The starting design was a 71-residue, three-helix minibinder set against a YCII-related domain-containing protein from Nonomuraea terrae. All structures and binding outcomes described here were computed with a model, not measured.

Target: MIEIVLVDEEPRRRSECPDIVLSELALMVPLVEHAVSSPLPHNPQRKRLSPDERPSAVFFRHARGWRSTMKFALLLFDPEDYWDSVSEEEMGAAVAEHAAFAAYLRERGIPFSGEALKPAAEARSLRPSGDGPVAEDEPFVALRQDLAGFYLIECAGLDEAEEIARRCPIGAGIEIRPVWEA

Starting design: PSLSPEKRRAARQLAFRIFFRLAIELDPDEAKAAMQELIERLEERFPGGVSPEEKREVKDIFRRRLDGFAS

Computed backbone of the complex, before any changes:
Amino acid sequence: MIEIVLVDEEPRRRSECPDIVLSELALMVPLVEHAVSSPLPHNPQRKRLSPDERPSAVFFRHARGWRSTMKFALLLFDPEDYWDSVSEEEMGAAVAEHAAFAAYLRERGIPFSGEALKPAAEARSLRPSGDGPVAEDEPFVALRQDLAGFYLIECAGLDEAEEIARRCPIGAGIEIRPVWEA
Amino acid sequence: PSLSPEKRRAARQLAFRIFFRLAIELDPDEAKAAMQELIERLEERFPGGVSPEEKREVKDIFRRRLDGFAS
């Protein structure tokens, strides 16, 4: 059992003032952490060969995946002004499409992880300067179609990564970027 | 609506964070069931200082999000 209130396991939660903003509610809803019983795939990966070379013992997602996989980032972009224009129902439907995509990845045995990013307006960027990096509260590159999240997937190569990405909710677009093997 | 713009945005972000995590961790039917249970127990989880009207508006955001997820 997890005490999710945990959530903010952080000291500040214990001593904060009672006039709490609604954003802290998630920190007090243990259901989210408890309901997530299927862990995301870990990525204990190591470099391997071309996708065409697969031992038959590849048997089970398992070993097979570990032998022929490369890693790709699927960078997901939102339409301009998405958060301001989308209804709750529309956002729920979009989340359902991501649920279907995650189910597809699991059914195919594709190792993955994913995160949603807060809007670029909440970003802080560091840029080099003569006296060391300087911070500004802005995205590093201003985009009309904001970077909204990403998946990391493991598969045999770029062609397969594209096949997989075509099942992902497209939003304003997806950039597929190979990741260096360790 | 009694939620301020800032509180409304925060509630929408909260609903997204929770629903997105459930959606990618669980199969769709399990995610829907977890979202339903979350909404049923939401009343127990509000911190102090949230008015009844604010609670209703937050619950409406979550319910409408579930309606979209389930549609």

Helix 1 formed much of the interface. Its F16 lay against target W83, V95 and A116, and its F20 against target H98, E115 and A116. Helix 3 added F69, beside target G92, V95, A96 and A99. Salt bridges joined binder R12 and R65 to target E88, binder R21 to target E115, and binder D27 to target R106. Each step edited the best binder so far, called the baseline.

## Step 1: A10P+I18Y

A10P+I18Y was strongly disfavored by the calculation, and the model could not place the variant reliably. In helix 1, A10 had made no lasting contact, while I18 had rested against target V32. Proline interrupts helical hydrogen bonding, and tyrosine is larger and more polar than isoleucine, so either edit could have been responsible.

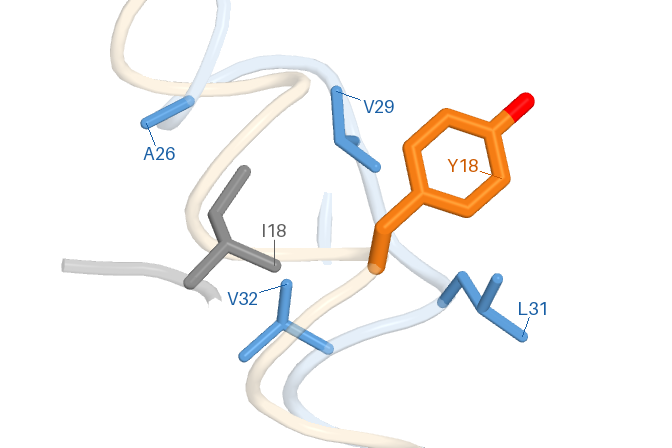
I18Y overlaid on the earlier pose near target V29, L31 and V32, with the old side chain gray, the new one orange and target residues blue. These views use one predicted model apiece and draw its polar contacts as dashes; the description keeps to bonds found in a majority of the models.

## Step 2: F20H+I24T

With F20H+I24T, predicted affinity was far lower, and no dependable complex emerged. F20 had lain against target H98, E115 and A116, and the backbone of I24 had hydrogen-bonded to target R106. Both edits made this face of helix 1 more polar, probably weakening its hydrophobic fit.

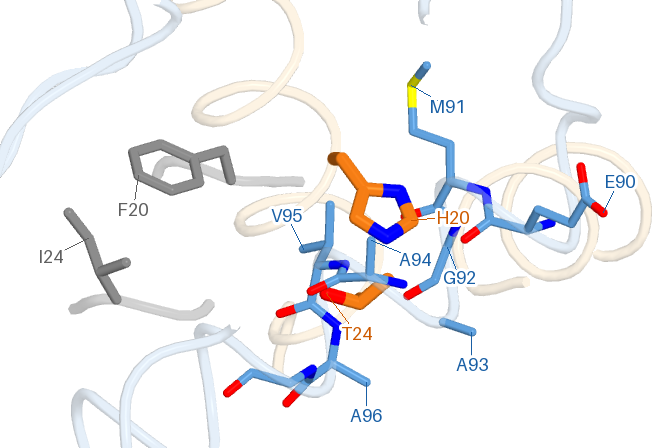
F20H+I24T overlaid on the earlier pose near target V95, A96 and E97.

## Step 3: P28I+G48P

P28I+G48P made the design much less likely to bind, by the model. P28, in helix 2, had touched target A99 and A103, but isoleucine kept neither contact. Loop position 48 stayed clear of the target. The binder moved, and its L26 and D27 lost their links to target R106. Removing one proline and adding another may have altered the turns that position the helices.

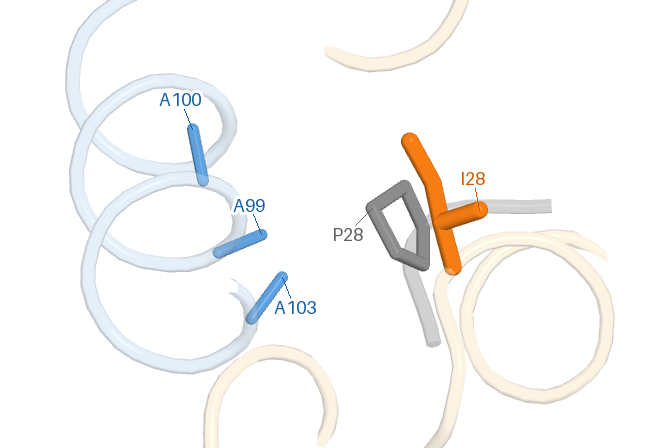
P28I beside target A99, A100 and A103.

## Step 4: R17S+R21H

The calculation heavily disfavored R17S+R21H, leaving the binder's position uncertain. In helix 1, R17 had no persistent partner, but R21 had formed a salt bridge with target E115. Histidine is shorter and mostly uncharged, so loss of that pairing was a plausible cause, though the serine may also have contributed.

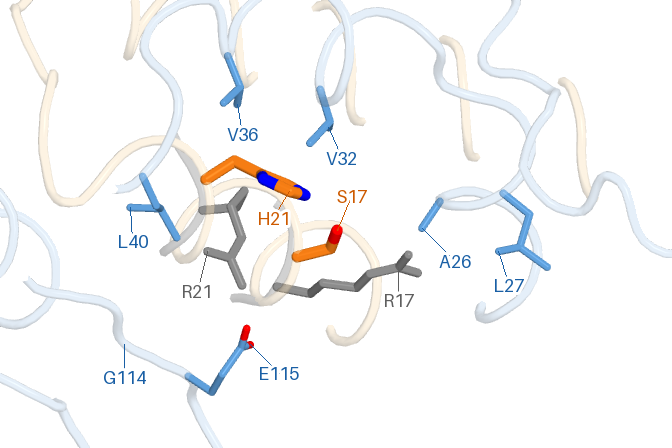
R17S+R21H overlaid on the earlier pose near target V32, G114 and E115.

## Step 5: L26G+V58A

Predicted affinity fell sharply with L26G+V58A, and no trustworthy arrangement was found. Loop residue L26 had contacted target A35 and hydrogen-bonded through its backbone to target R106. V58, in helix 3, had only grazed target L22 and L25. Glycine may have loosened the loop, and both edits removed hydrophobic bulk that could have supported the fold.

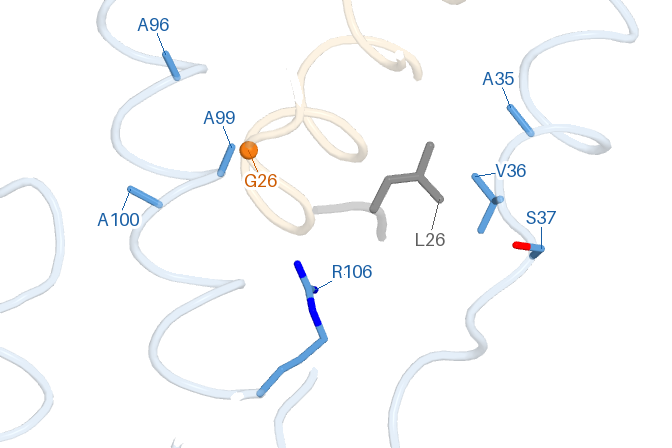
L26G overlaid on the earlier pose near target A35, V36 and R106.

## Step 6: R21Q+V58A

R21Q+V58A was also far less likely to bind, by the model, which settled on no reliable placement. Glutamine can form hydrogen bonds but lacks the charge that paired binder R21 with target E115. Because V58A again accompanied the other edit, the loss could not be assigned to position 21 alone.

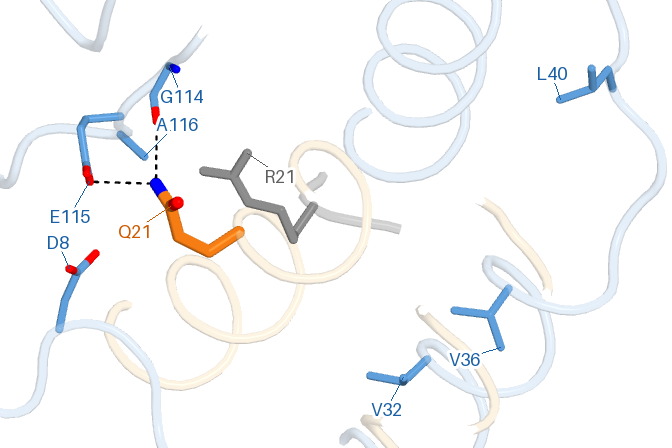
R21Q near target G114, E115 and A116.

## Step 7: K7V+F69L

For K7V+F69L, predicted affinity was much lower. K7, in helix 1, had touched target L22, and valine also reached target D19 and V21. At position 69, leucine retained target G92, V95 and A96 but lost A99, as might be expected of a smaller side chain. The binder shifted and gave up the links from its L26 and D27 to target R106. The new contacts apparently did not compensate.

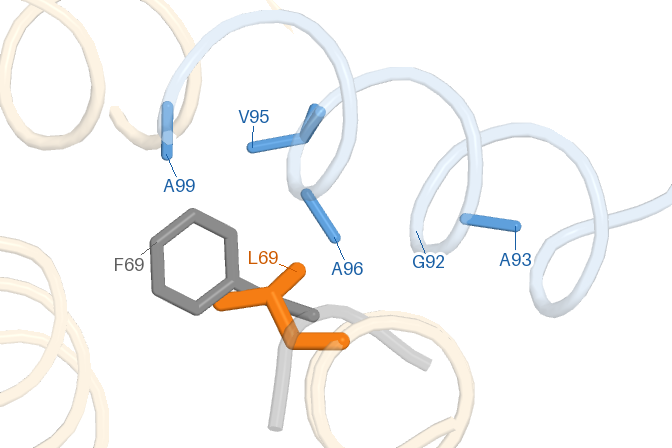
F69L beside target G92, V95, A96 and A99.

## Step 8: F16G+R21K

F16G+R21K was disfavored by a wide margin in the calculation, with no credible complex. Glycine removed the ring that had lain against target W83, V95 and A116, and it also tends to destabilize helices. Lysine preserved the charge that had faced target E115, albeit with shorter reach. F16G therefore seemed the likelier cause, although neither edit was tested alone.

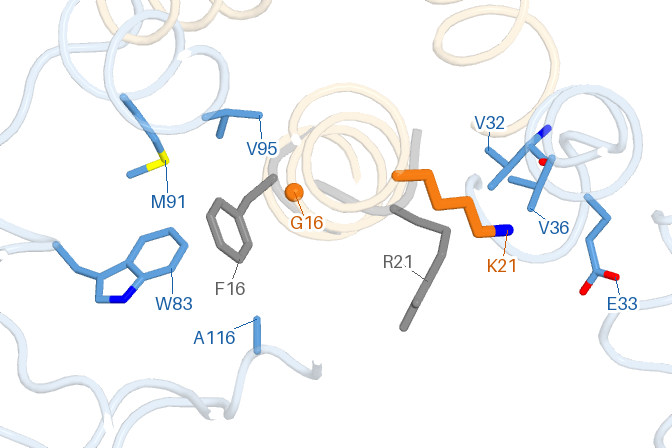
F16G+R21K overlaid on the earlier pose near target W83, V95 and A116.

## Step 9: R17H+L38V

R17H+L38V was favored by the calculation and became the baseline. Histidine in helix 1 brushed target A116, where arginine had made no stable contact. In helix 2, the smaller valine kept only a faint touch on target L31. Elsewhere, binder Q13 gained target W83 and P119, and binder F20 gained target Y151, while binder P28 lost target A103. Helix 1 may have seated better, but the credit belonged to the edits jointly.

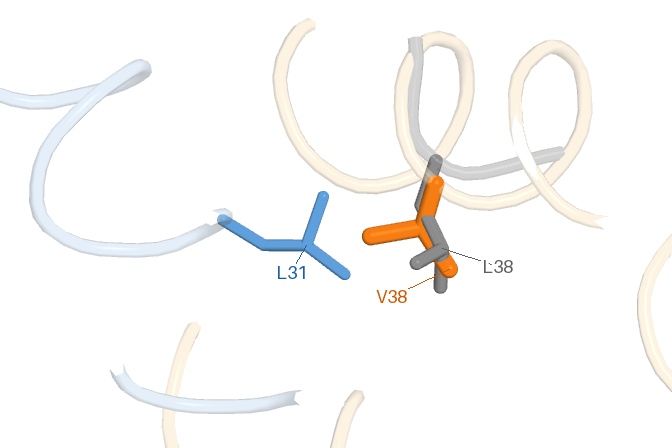
L38V beside target L31, with the old binder overlaid on the new pose.

## Step 10: H17R+I18F

By the model, H17R+I18F was much less likely to bind, and its placement was unresolved. The first edit undid the light contact of H17 with target A116. The second replaced I18, which in this baseline lay against target M28. Since the starting design had docked with R17, suspicion fell more on phenylalanine, whose rigid ring may have fitted poorly, as tyrosine's may have in step 1.

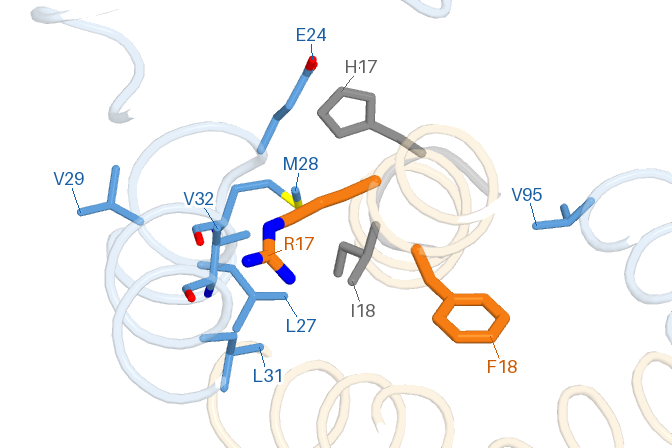
H17R+I18F overlaid on the earlier pose near target M28, L31 and V32.

## Step 11: Q13I+I24M

Q13I+I24M gave far lower predicted affinity. Isoleucine at 13 preserved the contacts with target W83 and P119. Methionine at 24 kept the backbone hydrogen bond to target R106 but exchanged target A102 and G114 for Y151. The binder slid, losing contacts from its I18, L22 and L26 to target M28, V32 and R106, respectively. The longer, unbranched methionine may have seated this end of helix 1 less well.

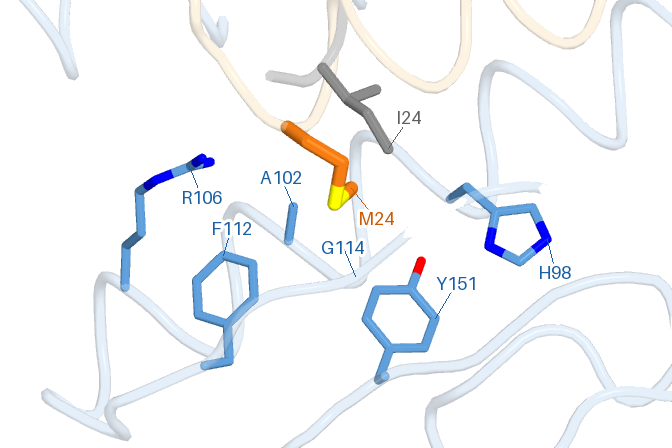
I24M near target A102, R106, G114 and Y151, with the old binder overlaid on the new pose.

## Step 12: F19Y+F69Y

The calculation strongly disfavored F19Y+F69Y and yielded no convincing complex. F19, in helix 1, had just reached target V95, while F69 had covered target G92, V95, A96 and A99. Each edit added only a hydroxyl group, but this nonpolar patch may have offered neither room nor a hydrogen-bond partner for it.

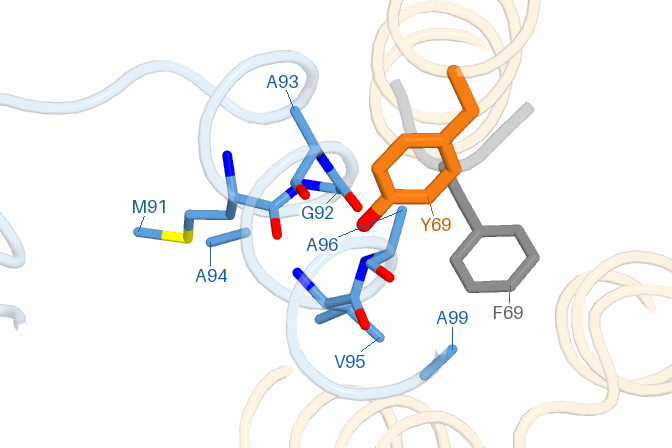
F19Y+F69Y shown at position 69, overlaid on the earlier pose near target G92, V95, A96 and A99.

## Step 13: E37R+R65L

With E37R+R65L, predicted affinity was higher, and both edits were carried into the baseline. Position 37, in helix 2, had no lasting target contact before or after. In helix 3, leucine kept the contacts of R65 with target M91 and G92 but gave up the salt bridge to target E88. As the binder shifted, its R64 switched its salt bridge from target E89 to E88, its F16 gained target M91, and its I18 left target M28.

Leucine plausibly suited the nonpolar methionine while a neighbor took over the charge pairing. However, E37R also made the binder more positive, which could have helped near these acidic residues.

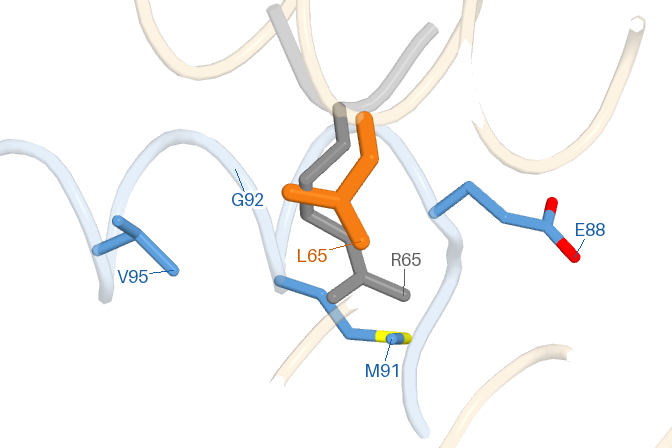
R65L beside target E88, M91, G92 and V95.

## Step 14: A23D+E25M

A23D+E25M left the design far less likely to bind, by the model, and the binder adopted another pose altogether. In helix 1, A23 had sat against target A99, whereas aspartate found no regular partner. E25 had skimmed target V32 and R106, and methionine instead grazed target L22. Placing a charge against an alanine may have made the original arrangement too costly.

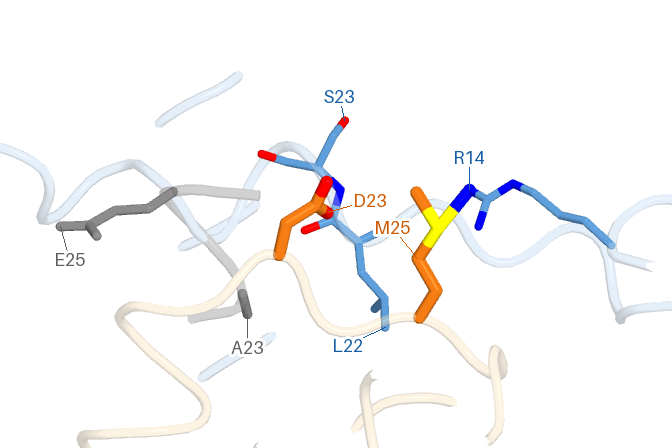
A23D+E25M near target R14, L22 and S23, with the old binder overlaid on the new pose.

## Step 15: A10I+F20D

Predicted affinity dropped steeply for A10I+F20D, and the binder docked differently. Position 10 remained without a stable contact. F20 had engaged target H98, E115, A116 and Y151, but aspartate made only glancing contacts, with target L25, L27, M28, V95 and A116. The lost ring and possible repulsion from target E115 offered an explanation. Together with step 2, this suggested that the site preferred a large nonpolar group.

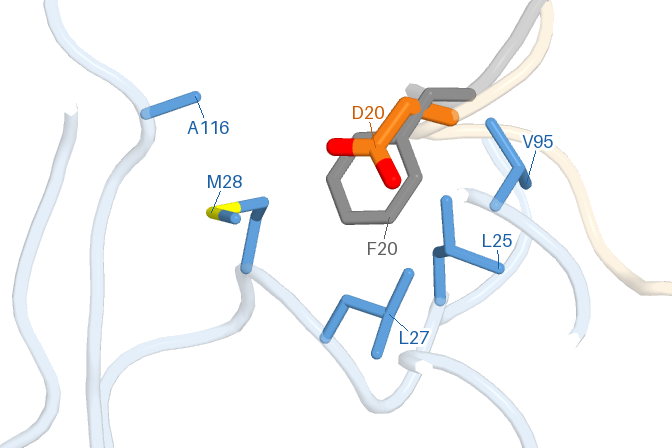
F20D near target L25, M28, V95 and A116, with the old binder overlaid on the new pose.

## Step 16: Q13E+P28T

Q13E+P28T was heavily disfavored by the calculation, which could not position the binder with confidence. Q13 had rested against target W83 and P119, and P28 had lightly touched target A99. Glutamate would bring a charge to a largely nonpolar spot. Losing the proline may also have disturbed the start of helix 2, as suspected in step 3.

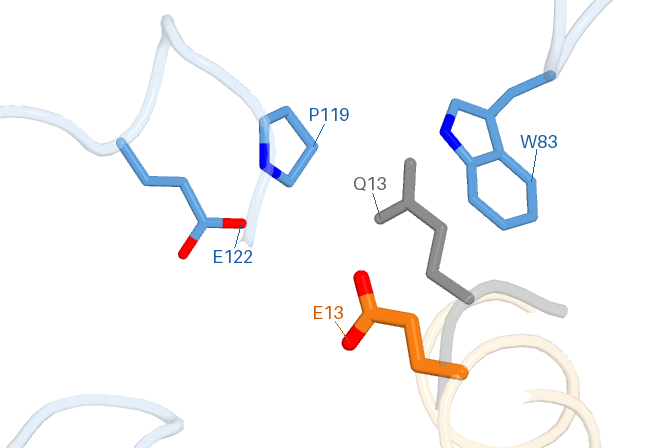
Q13E overlaid on the earlier pose near target W83, P119 and E122.

## Step 17: I18L+G48N

I18L+G48N left predicted affinity about the same, and the baseline was retained. I18 had contacted target L25, whereas leucine met target M28, V29 and V32. Loop position 48 still made no lasting contact. The binder moved, bringing its R41 to target L31 and its L42 to target M28, but breaking the salt bridge from its R21 to target E115. These gains and losses may have cancelled.

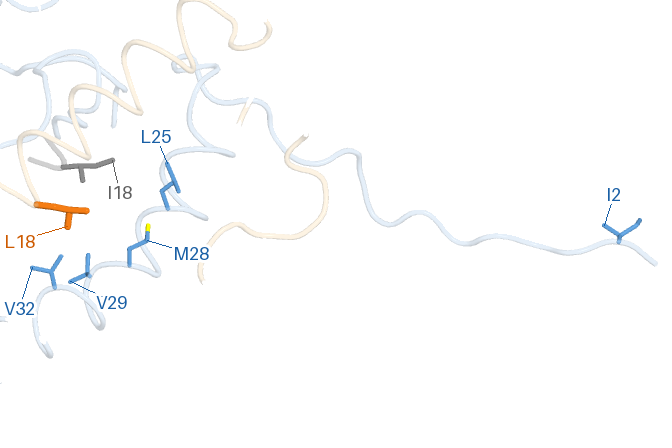
I18L near target L25, M28, V29 and V32.

## The final design

The best design came from step 13 and carried R17H+E37R+L38V+R65L. Its predicted affinity was far higher than that of the starting design, and its interface was modelled with confidence.

Final design: PSLSPEKRRAARQLAFHIFFRLAIELDPDEAKAAMQRVIERLEERFPGGVSPEEKREVKDIFRRLLDGFAS

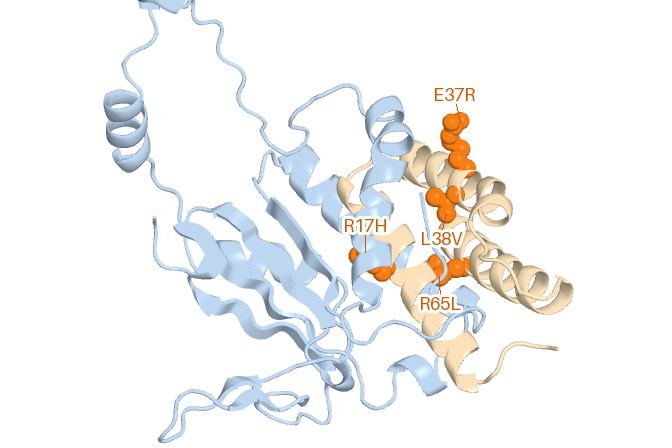
The final complex, with the target pale blue, the binder pale orange and side chains that differ from the start as orange spheres.

Because edits came in pairs, preferences at single positions remained inferences. The predictions favored a hydrophobic center on the binder: F16 against target W83, M91 and V95, F20 against target H98, E115, A116 and Y151, and F69 along target G92, V95, A96 and A99. Around these rings, they favored small A23 against target A99, branched I24 against target A102 and G114, uncharged Q13 against target W83 and P119, and nonpolar L65 against target M91. Binder position 18 accepted isoleucine or leucine, while both aromatic variants fared poorly.

At the rim, the predictions favored complementary charges: binder R9 with target D84, binder R12 and R64 with target E88, and binder D27 with target R106. Binder R21 paired with target E115, although step 17 suggested that other contacts could offset this bridge. The calculations argued against shrinking the central phenylalanines or making them polar, placing acids at binder positions 13, 20 or 23, and disturbing binder L26 and P28 around the loop that held target R106.